# Varying a minibinder against a DUF5329 protein

A methionine in a loop was the most distinctive residue of this site, offering a flexible, nonpolar side chain amid lysines and tyrosines. It belonged to the target, a DUF5329 domain-containing protein from Gammaproteobacteria, which was paired with a helical minibinder of 78 residues. All structures and binding effects here were model predictions, and experiments might show otherwise.

Target sequence: MRIFTGERARWLMAAGIAVLAMATNVQAQTTPQAAQEIKGLLDFVEHSQCQFVRNGTEYPAPQARQHLEKKLNYLEGKNMVSSAEDFIDLAATKSSMSGKAYEVRCAAGSQPASSWLKAELQRQRQRQPH

Starting binder: MERVYKLAEGIDEELSTGDWSEDAIRIFEEKLAELARLIEEAAREGADPEAIRQAVRQLEYLIAYFERKAAEWRRENA

Predicted structure:
Amino acid sequence: MRIFTGERARWLMAAGIAVLAMATNVQAQTTPQAAQEIKGLLDFVEHSQCQFVRNGTEYPAPQARQHLEKKLNYLEGKNMVSSAEDFIDLAATKSSMSGKAYEVRCAAGSQPASSWLKAELQRQRQRQPH
Amino acid sequence: MERVYKLAEGIDEELSTGDWSEDAIRIFEEKLAELARLIEEAAREGADPEAIRQAVRQLEYLIAYFERKAAEWRRENA
């Protein structure tokens, strides 16, 4: 991480901002509705009282919320999230490194985290339709 | 070269976003070693030398990033 200092990074970004700005003008961006839906999913994860499995290790719900927020921030920094579905598909479905699916283990049983969150997204939309 | 780029990107994301543990450290080390092997294989298969040089620089960056994050975790969990 020592290839560029913050000063050099700002200078290079200024030289490339015209190009990057043109790219961001056509790229996905998170709408207020998508951001609200994603927050609703993060809140749901945090309060679920379930265990979350990543690469074979179980994590309690607050840690899973924190992990998903870190992935959201990473993906938003790359302009890759325009919807709650993008968030689920890119952040909450599988490890980017190992390819292993994330799972949630609740009292009722285990299931893929992606399916679990998609179901909750639909329930939240039915309560707050646009 | 596609396998190289995909693995490098996945390592970067997990270094930036993952929870740390002794198991995570072993997985990072394994994946970094795999990345080095894939770059070496691509070079032997005649991949573009510029692409190989860029991949080696990315590997060096990822190793340094891993070492920094691992040191931080160990200080906090010593």

At the start, the binder's first helix lay against target K70, K71 and Y74, and the following loop reached target R54 and Y59. Its first and second helices both met target M97. Each trial mutated the parent, meaning the best binder so far.

## Trial 1: L to A at position 7, E to D at position 14

In the first helix, binder L7 grazed target M97, while E14 rested on M97 and formed a salt bridge with target K71. Our model suggested that shortening both side chains hindered recognition, so the parent stayed. No reliable pose emerged to explain the loss, and neither mutation could be singled out.

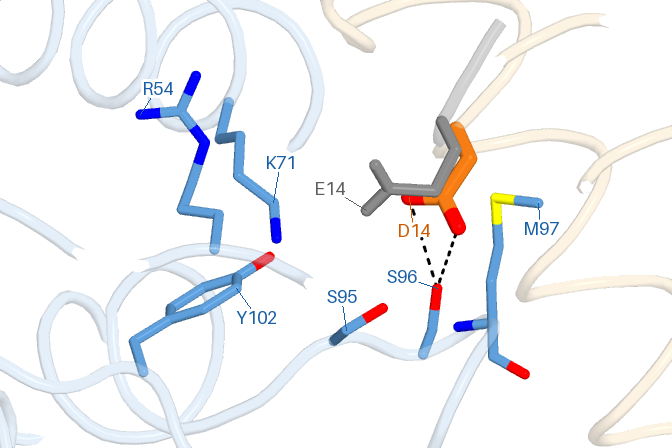
E to D at position 14 near target K71 and M97, with the old side chain gray, the new one orange and target residues blue. The close-ups each come from a single predicted structure, whose polar contacts are dashed; the description keeps to bonds found in a majority of the models.

## Trial 2: D to S at position 19

Binder D19, in the loop, paired with target R54 and leaned on Y59. Introducing serine was predicted to lower binding, and it was dropped. The variant could not be placed confidently, but serine lacks the negative charge that probably suited R54.

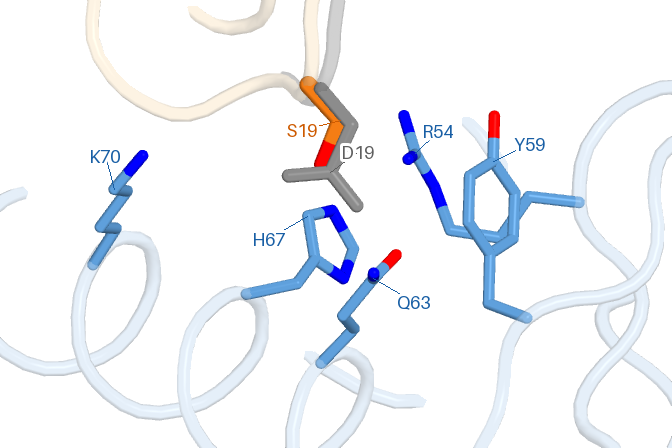
D to S at position 19, overlaid on the parent's pose near target R54 and Y59.

## Trial 3: I to F at position 11

Binder I11 lay against target M97 from the first helix. After the change to phenylalanine, the binder was expected to bind more loosely, and isoleucine stayed. The pose was uncertain, though a rigid ring may have been too bulky here.

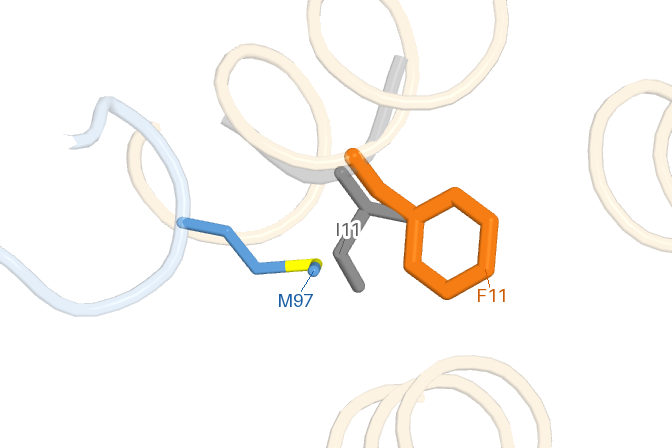
I to F at position 11 beside target M97.

## Trial 4: I to V at position 27

Binder I27 met target M97 from the second helix. In the model, the valine variant seemed to bind about as strongly as the parent, which was retained. The pose shifted and binder E14 lost its salt bridge to target K71, but V27 still reached M97, perhaps making the missing carbon tolerable.

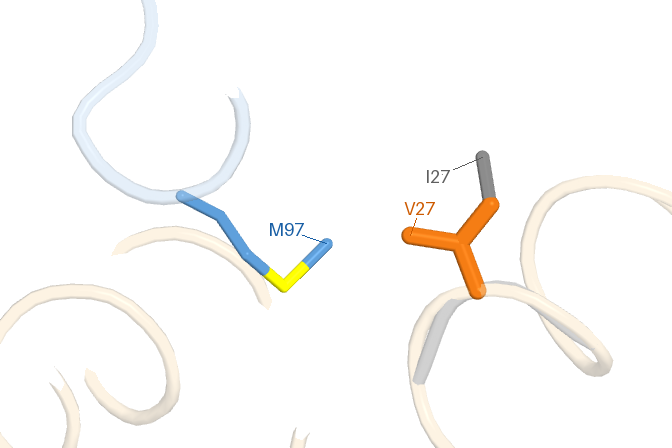
I to V at position 27 beside target M97, with the parent overlaid on the new pose.

## Trial 5: S to K at position 16, A to M at position 24

Binder S16, in the first helix, touched target Y74, while A24, in the second, had no steady partner. In this binder, lysine and methionine together greatly boosted predicted binding, and the variant became the parent.

K16 still lay on Y74 and M24 reached target N55, although binder E14 lost its salt bridge to target K71. Longer side chains plausibly covered more surface, since even lysine has a hydrocarbon stem that can lie along a ring. Their separate shares remained unknown.

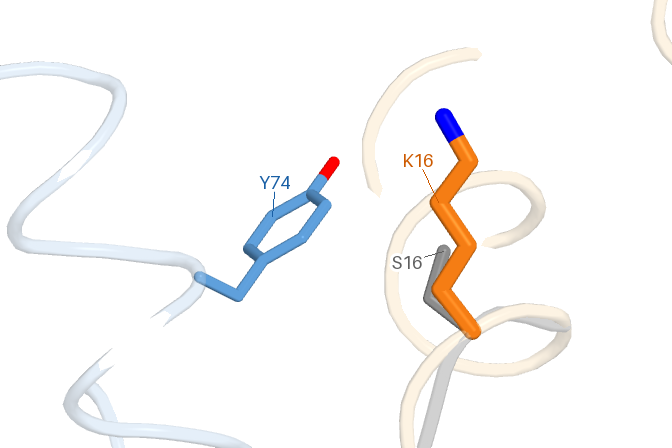
S to K at position 16 beside target Y74, with the parent overlaid on the new pose.

## Trial 6: E to V at position 30

Binder E30, in the second helix, made no lasting target contact. Our model suggested that valine did not affect recognition, and it was not kept. V30 also found no partner, which probably explained the indifference.

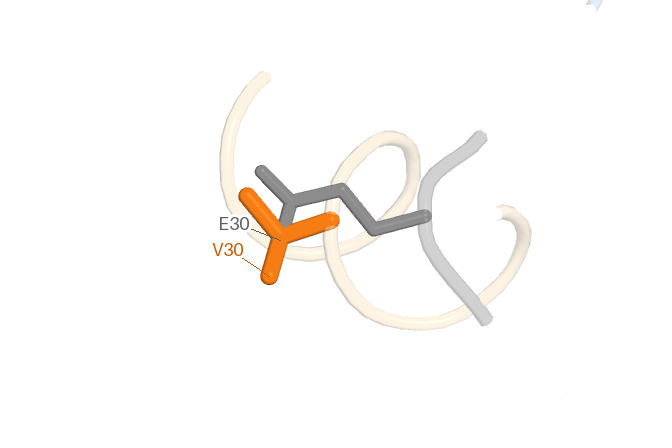
E to V at position 30, with no target residue close enough to draw.

## Trial 7: S to N at position 21

Binder S21 sat in the loop without a steady target contact. Introducing asparagine was predicted to raise binding, and the mutation was carried forward. N21 only brushed target Y59, too little to explain the gain, though it may have favored a useful loop shape.

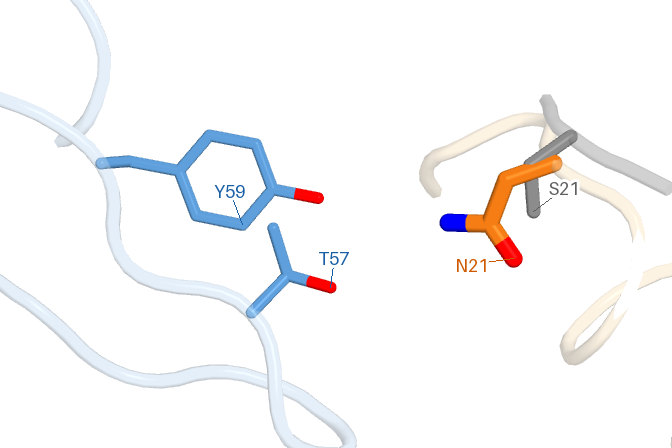
S to N at position 21 near target T57 and Y59.

## Trial 8: D to L at position 12

Binder D12, in the first helix, lay against target Y74 and hydrogen-bonded to it. After the change to leucine, the binder was expected to bind as before, so aspartate stayed. L12 merely grazed Y74, while binder I27 gained contact with target N55. The hydrogen bond was apparently dispensable, or its loss was offset.

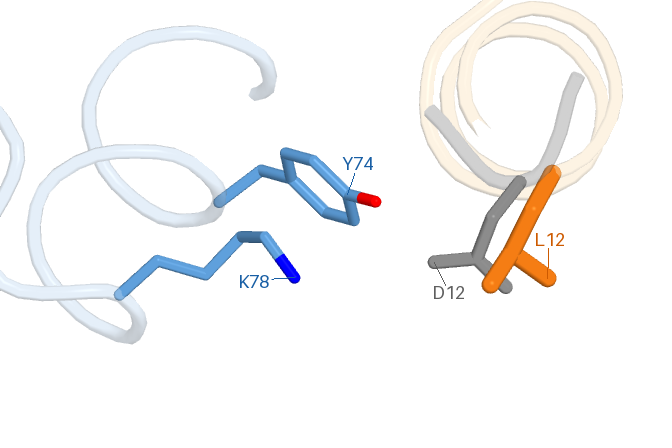
D to L at position 12 near target Y74 and K78.

## Trial 9: E to H at position 13

Binder E13, in the first helix, nestled against target K71 and Y74. It formed a salt bridge with K71 and hydrogen bonds to target S96 and, through backbone, Y74. In the model, the histidine variant seemed to bind far less strongly than the parent and was set aside.

H13 kept the Y74 contacts and hydrogen-bonded to K71, but lost the salt bridge and the S96 bond. The pose shifted, and new salt bridges elsewhere apparently could not replace a negative charge at this spot.

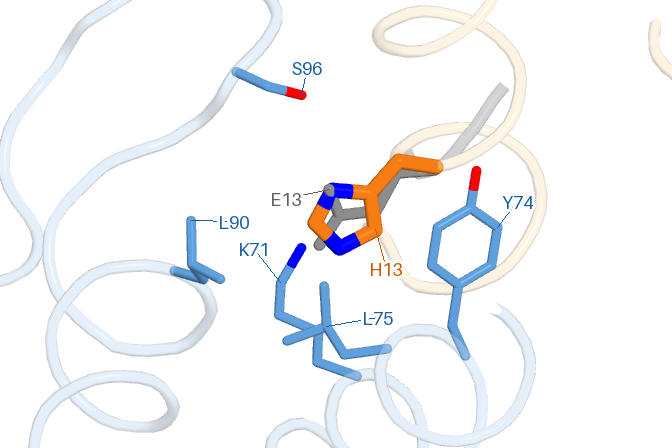
E to H at position 13 among target K71, Y74 and S96.

## Trial 10: M to E at position 24, F to N at position 28

In the second helix, binder M24 touched target N55, and F28 touched target M97. In this binder, the two polar replacements reduced predicted binding, and neither was kept. E24 hydrogen-bonded to target Y59, N28 scarcely reached M97, and neighboring hydrogen bonds rearranged. Lost nonpolar packing at either position was a plausible cause.

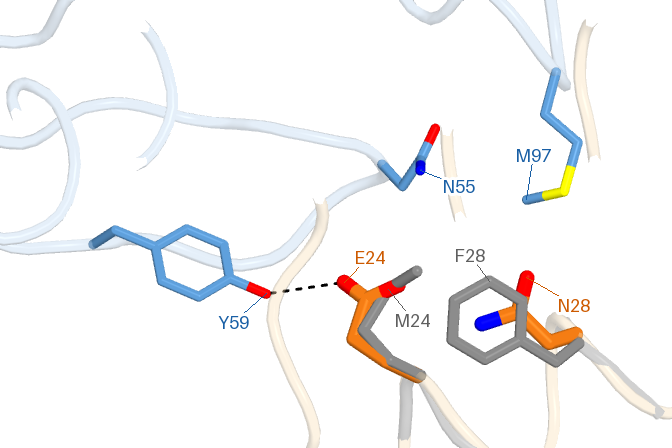
M to E at position 24 and F to N at position 28 near target N55, Y59 and M97, with the parent overlaid on the new pose.

## Trial 11: E to L at position 13, M to A at position 24

Binder E13 engaged target K71, Y74 and S96, while M24 met target N55. Our model suggested that leucine and alanine together severely hindered recognition, so the parent stood. In a shifted pose, L13 touched K71 and Y74 without polar bonds, and A24 lost N55. As with histidine, losing glutamate probably mattered, although alanine may have contributed.

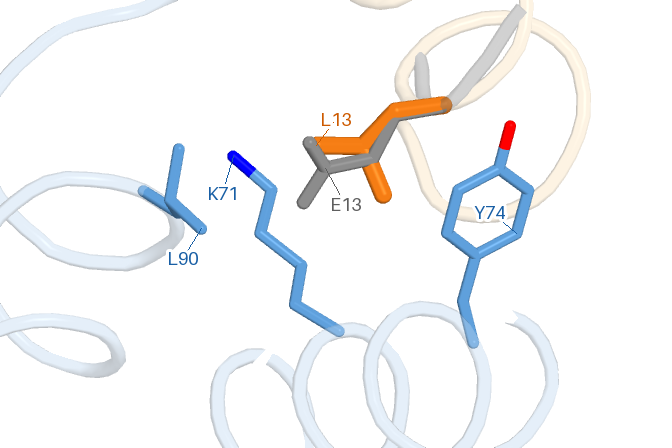
E to L at position 13 near target K71, Y74 and L90, with the parent overlaid on the new pose.

## Trial 12: D to W at position 19

Binder D19 paired with target R54 and by now also hydrogen-bonded to Y59. Introducing tryptophan was predicted to lower binding sharply, and aspartate stayed. The pose shifted, and W19 spread over target R54, Y59, Q63 and H67 without either polar bond. Since small serine had also fared worse, charge seemed more valuable here than added surface.

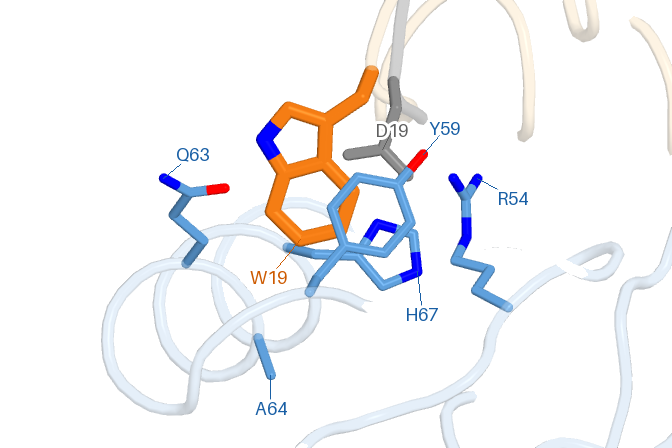
D to W at position 19 near target R54, Y59, Q63 and H67, with the parent overlaid on the new pose.

## Trial 13: I to W at position 11

Binder I11 still rested on target M97. After the change to tryptophan, the binder was expected to bind much more loosely, and the mutation was dropped. W11 also touched M97, so the contacts did not explain the loss. Together with phenylalanine, it suggested a space ill suited to aromatic rings.

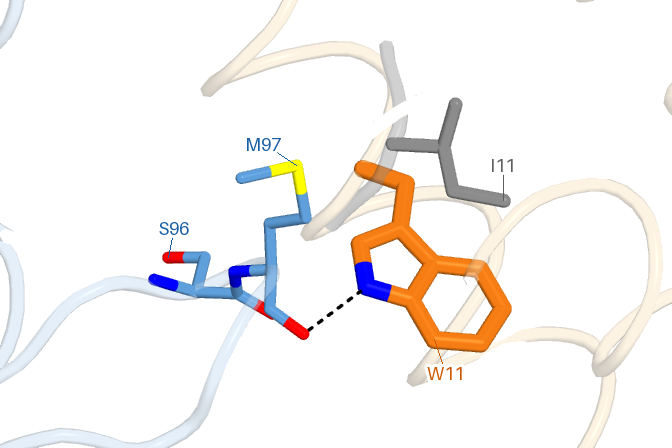
I to W at position 11 beside target S96 and M97.

## Trial 14: I to L at position 27

Binder I27 lay against target M97. In the model, the leucine variant seemed to bind far more strongly than the parent, and replaced it. L27 touched the same methionine in a shifted pose, so no new partner accounted for the gain. Isoleucine and valine both branch next to the backbone, whereas leucine branches farther out, which may have suited both the helix and M97.

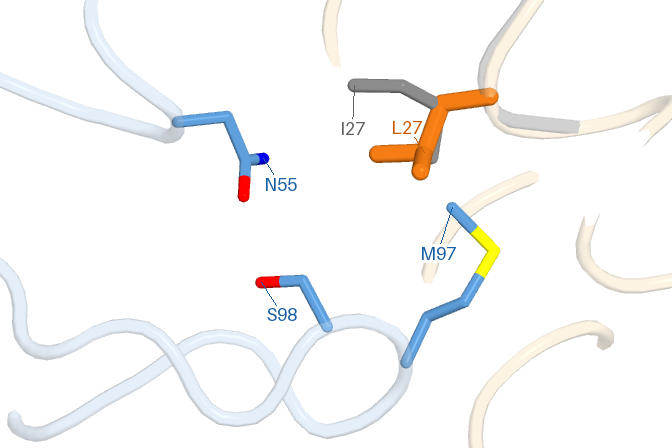
I to L at position 27 near target N55, M97 and S98, with the parent overlaid on the new pose.

## Trial 15: F to L at position 28, Q to E at position 54

Binder F28 touched target M97, while binder Q54, in the third helix, had no steady partner. In this binder, leucine and glutamate together greatly reduced predicted binding and were discarded.

L28 still met M97 and E54 contacted nothing steadily on the target. Among other rearrangements, binder E14 and D19 lost hydrogen bonds to target S95 and Y59, and binder M24 left target N55. The ring may have supported this arrangement, but an effect of the new charge could not be excluded.

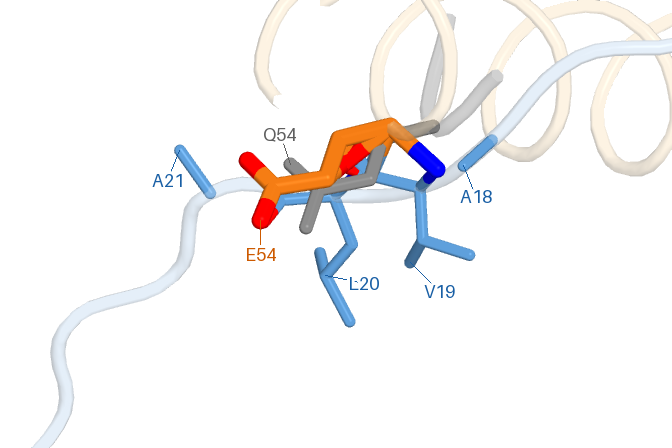
Q to E at position 54, with target A18, V19, L20 and A21.

## Trial 16: D to M at position 12, T to E at position 17

In the first helix, binder D12 bonded to target Y74, and T17 sat against target K70, K71 and Y74. Our model suggested that methionine and glutamate together severely hindered recognition, leaving the parent in place. No dependable pose resulted. Because position 12 had tolerated leucine, suspicion fell on E17, perhaps too long despite the nearby lysines.

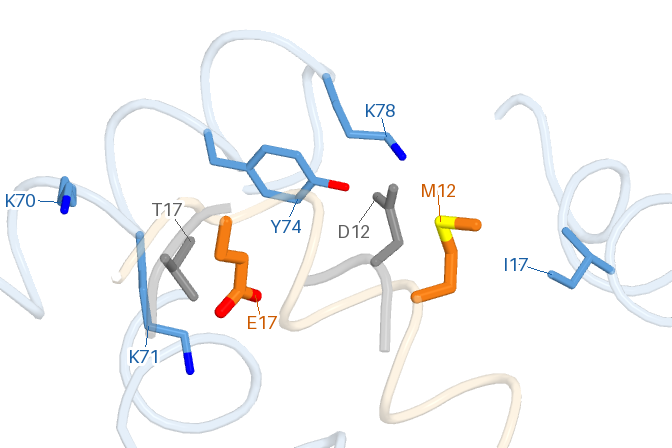
D to M at position 12 and T to E at position 17 near target K70, K71, Y74 and K78.

## Trial 17: R to W at position 37, R to D at position 57

Binder R37 and R57, in the second and third helices, had no steady target contacts. Introducing tryptophan and aspartate was predicted to leave binding intact, and the parent stayed. The pose moved, but both residues apparently remained outside the interface.

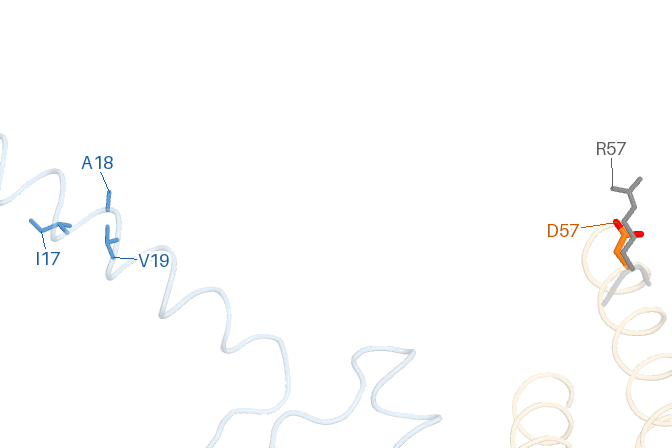
R to D at position 57, with target I17, A18 and V19.

## Trial 18: E to D at position 50

Binder E50, in the third helix, lacked a target partner. After the change to aspartate, the binder was expected to bind as before, and glutamate was retained. Despite a shifted pose, D50 made no lasting contact, so length probably mattered little.

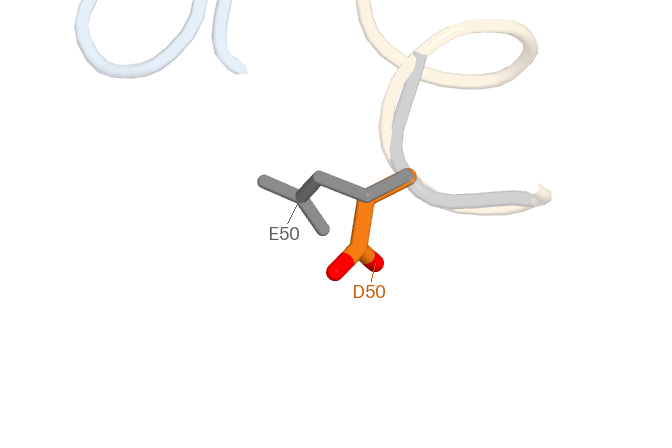
E to D at position 50, with the parent overlaid on the new pose and no target residue close enough to draw.

## Trial 19: R to M at position 53

Binder R53, also in the third helix, had no stable hold on the target. In the model, the methionine variant seemed to bind about as strongly as the parent, which was kept. The pose shifted without giving M53 a partner, suggesting that this charge contributed little.

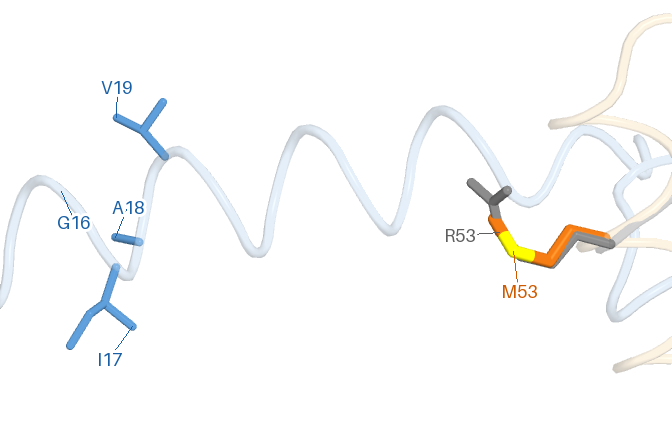
R to M at position 53, with target G16, I17, A18 and V19.

## The best design and what the target favored

The variant from trial 14 ranked highest, with a confidently modelled interface and far better predicted binding than the start. It carried S to K at position 16, S to N at position 21, A to M at position 24 and I to L at position 27.

Final binder: MERVYKLAEGIDEELKTGDWNEDMIRLFEEKLAELARLIEEAAREGADPEAIRQAVRQLEYLIAYFERKAAEWRRENA

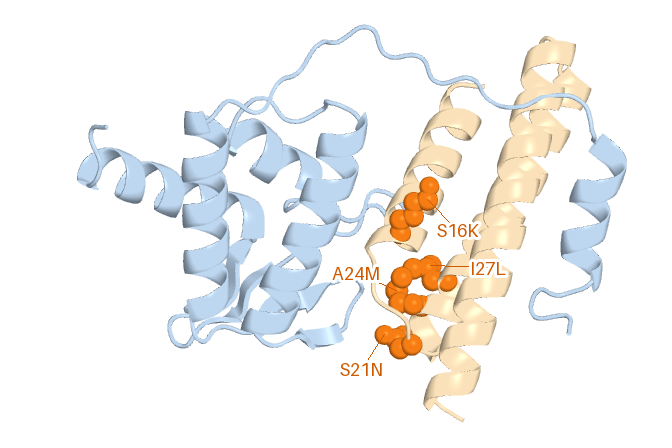
The final complex, with the target pale blue, the binder pale orange and side chains that differ from the start as orange spheres.

The predictions favored a fitted, largely nonpolar cradle around target M97, built from binder I11, L27 and F28 with help from E14 and K31. Position 11 preferred isoleucine to aromatic rings, and position 27 preferred leucine to isoleucine or valine. Keeping F28 looked prudent, although it was never mutated alone.

Around that cradle, the predictions favored acidic side chains in specific places: binder E13 for target K71 and S96, and binder D19 for target R54 and Y59. The best design also kept E14, hydrogen-bonded to target N55 and S95, and compact T17 against the target helix. Long side chains at binder positions 16 and 24 were favored as a pair, as was asparagine alone at position 21.

Mutations confined to positions away from the target changed little. The predictions argued chiefly against removing the charges at binder positions 13 and 19, crowding position 11, or making positions 24 and 28 polar together.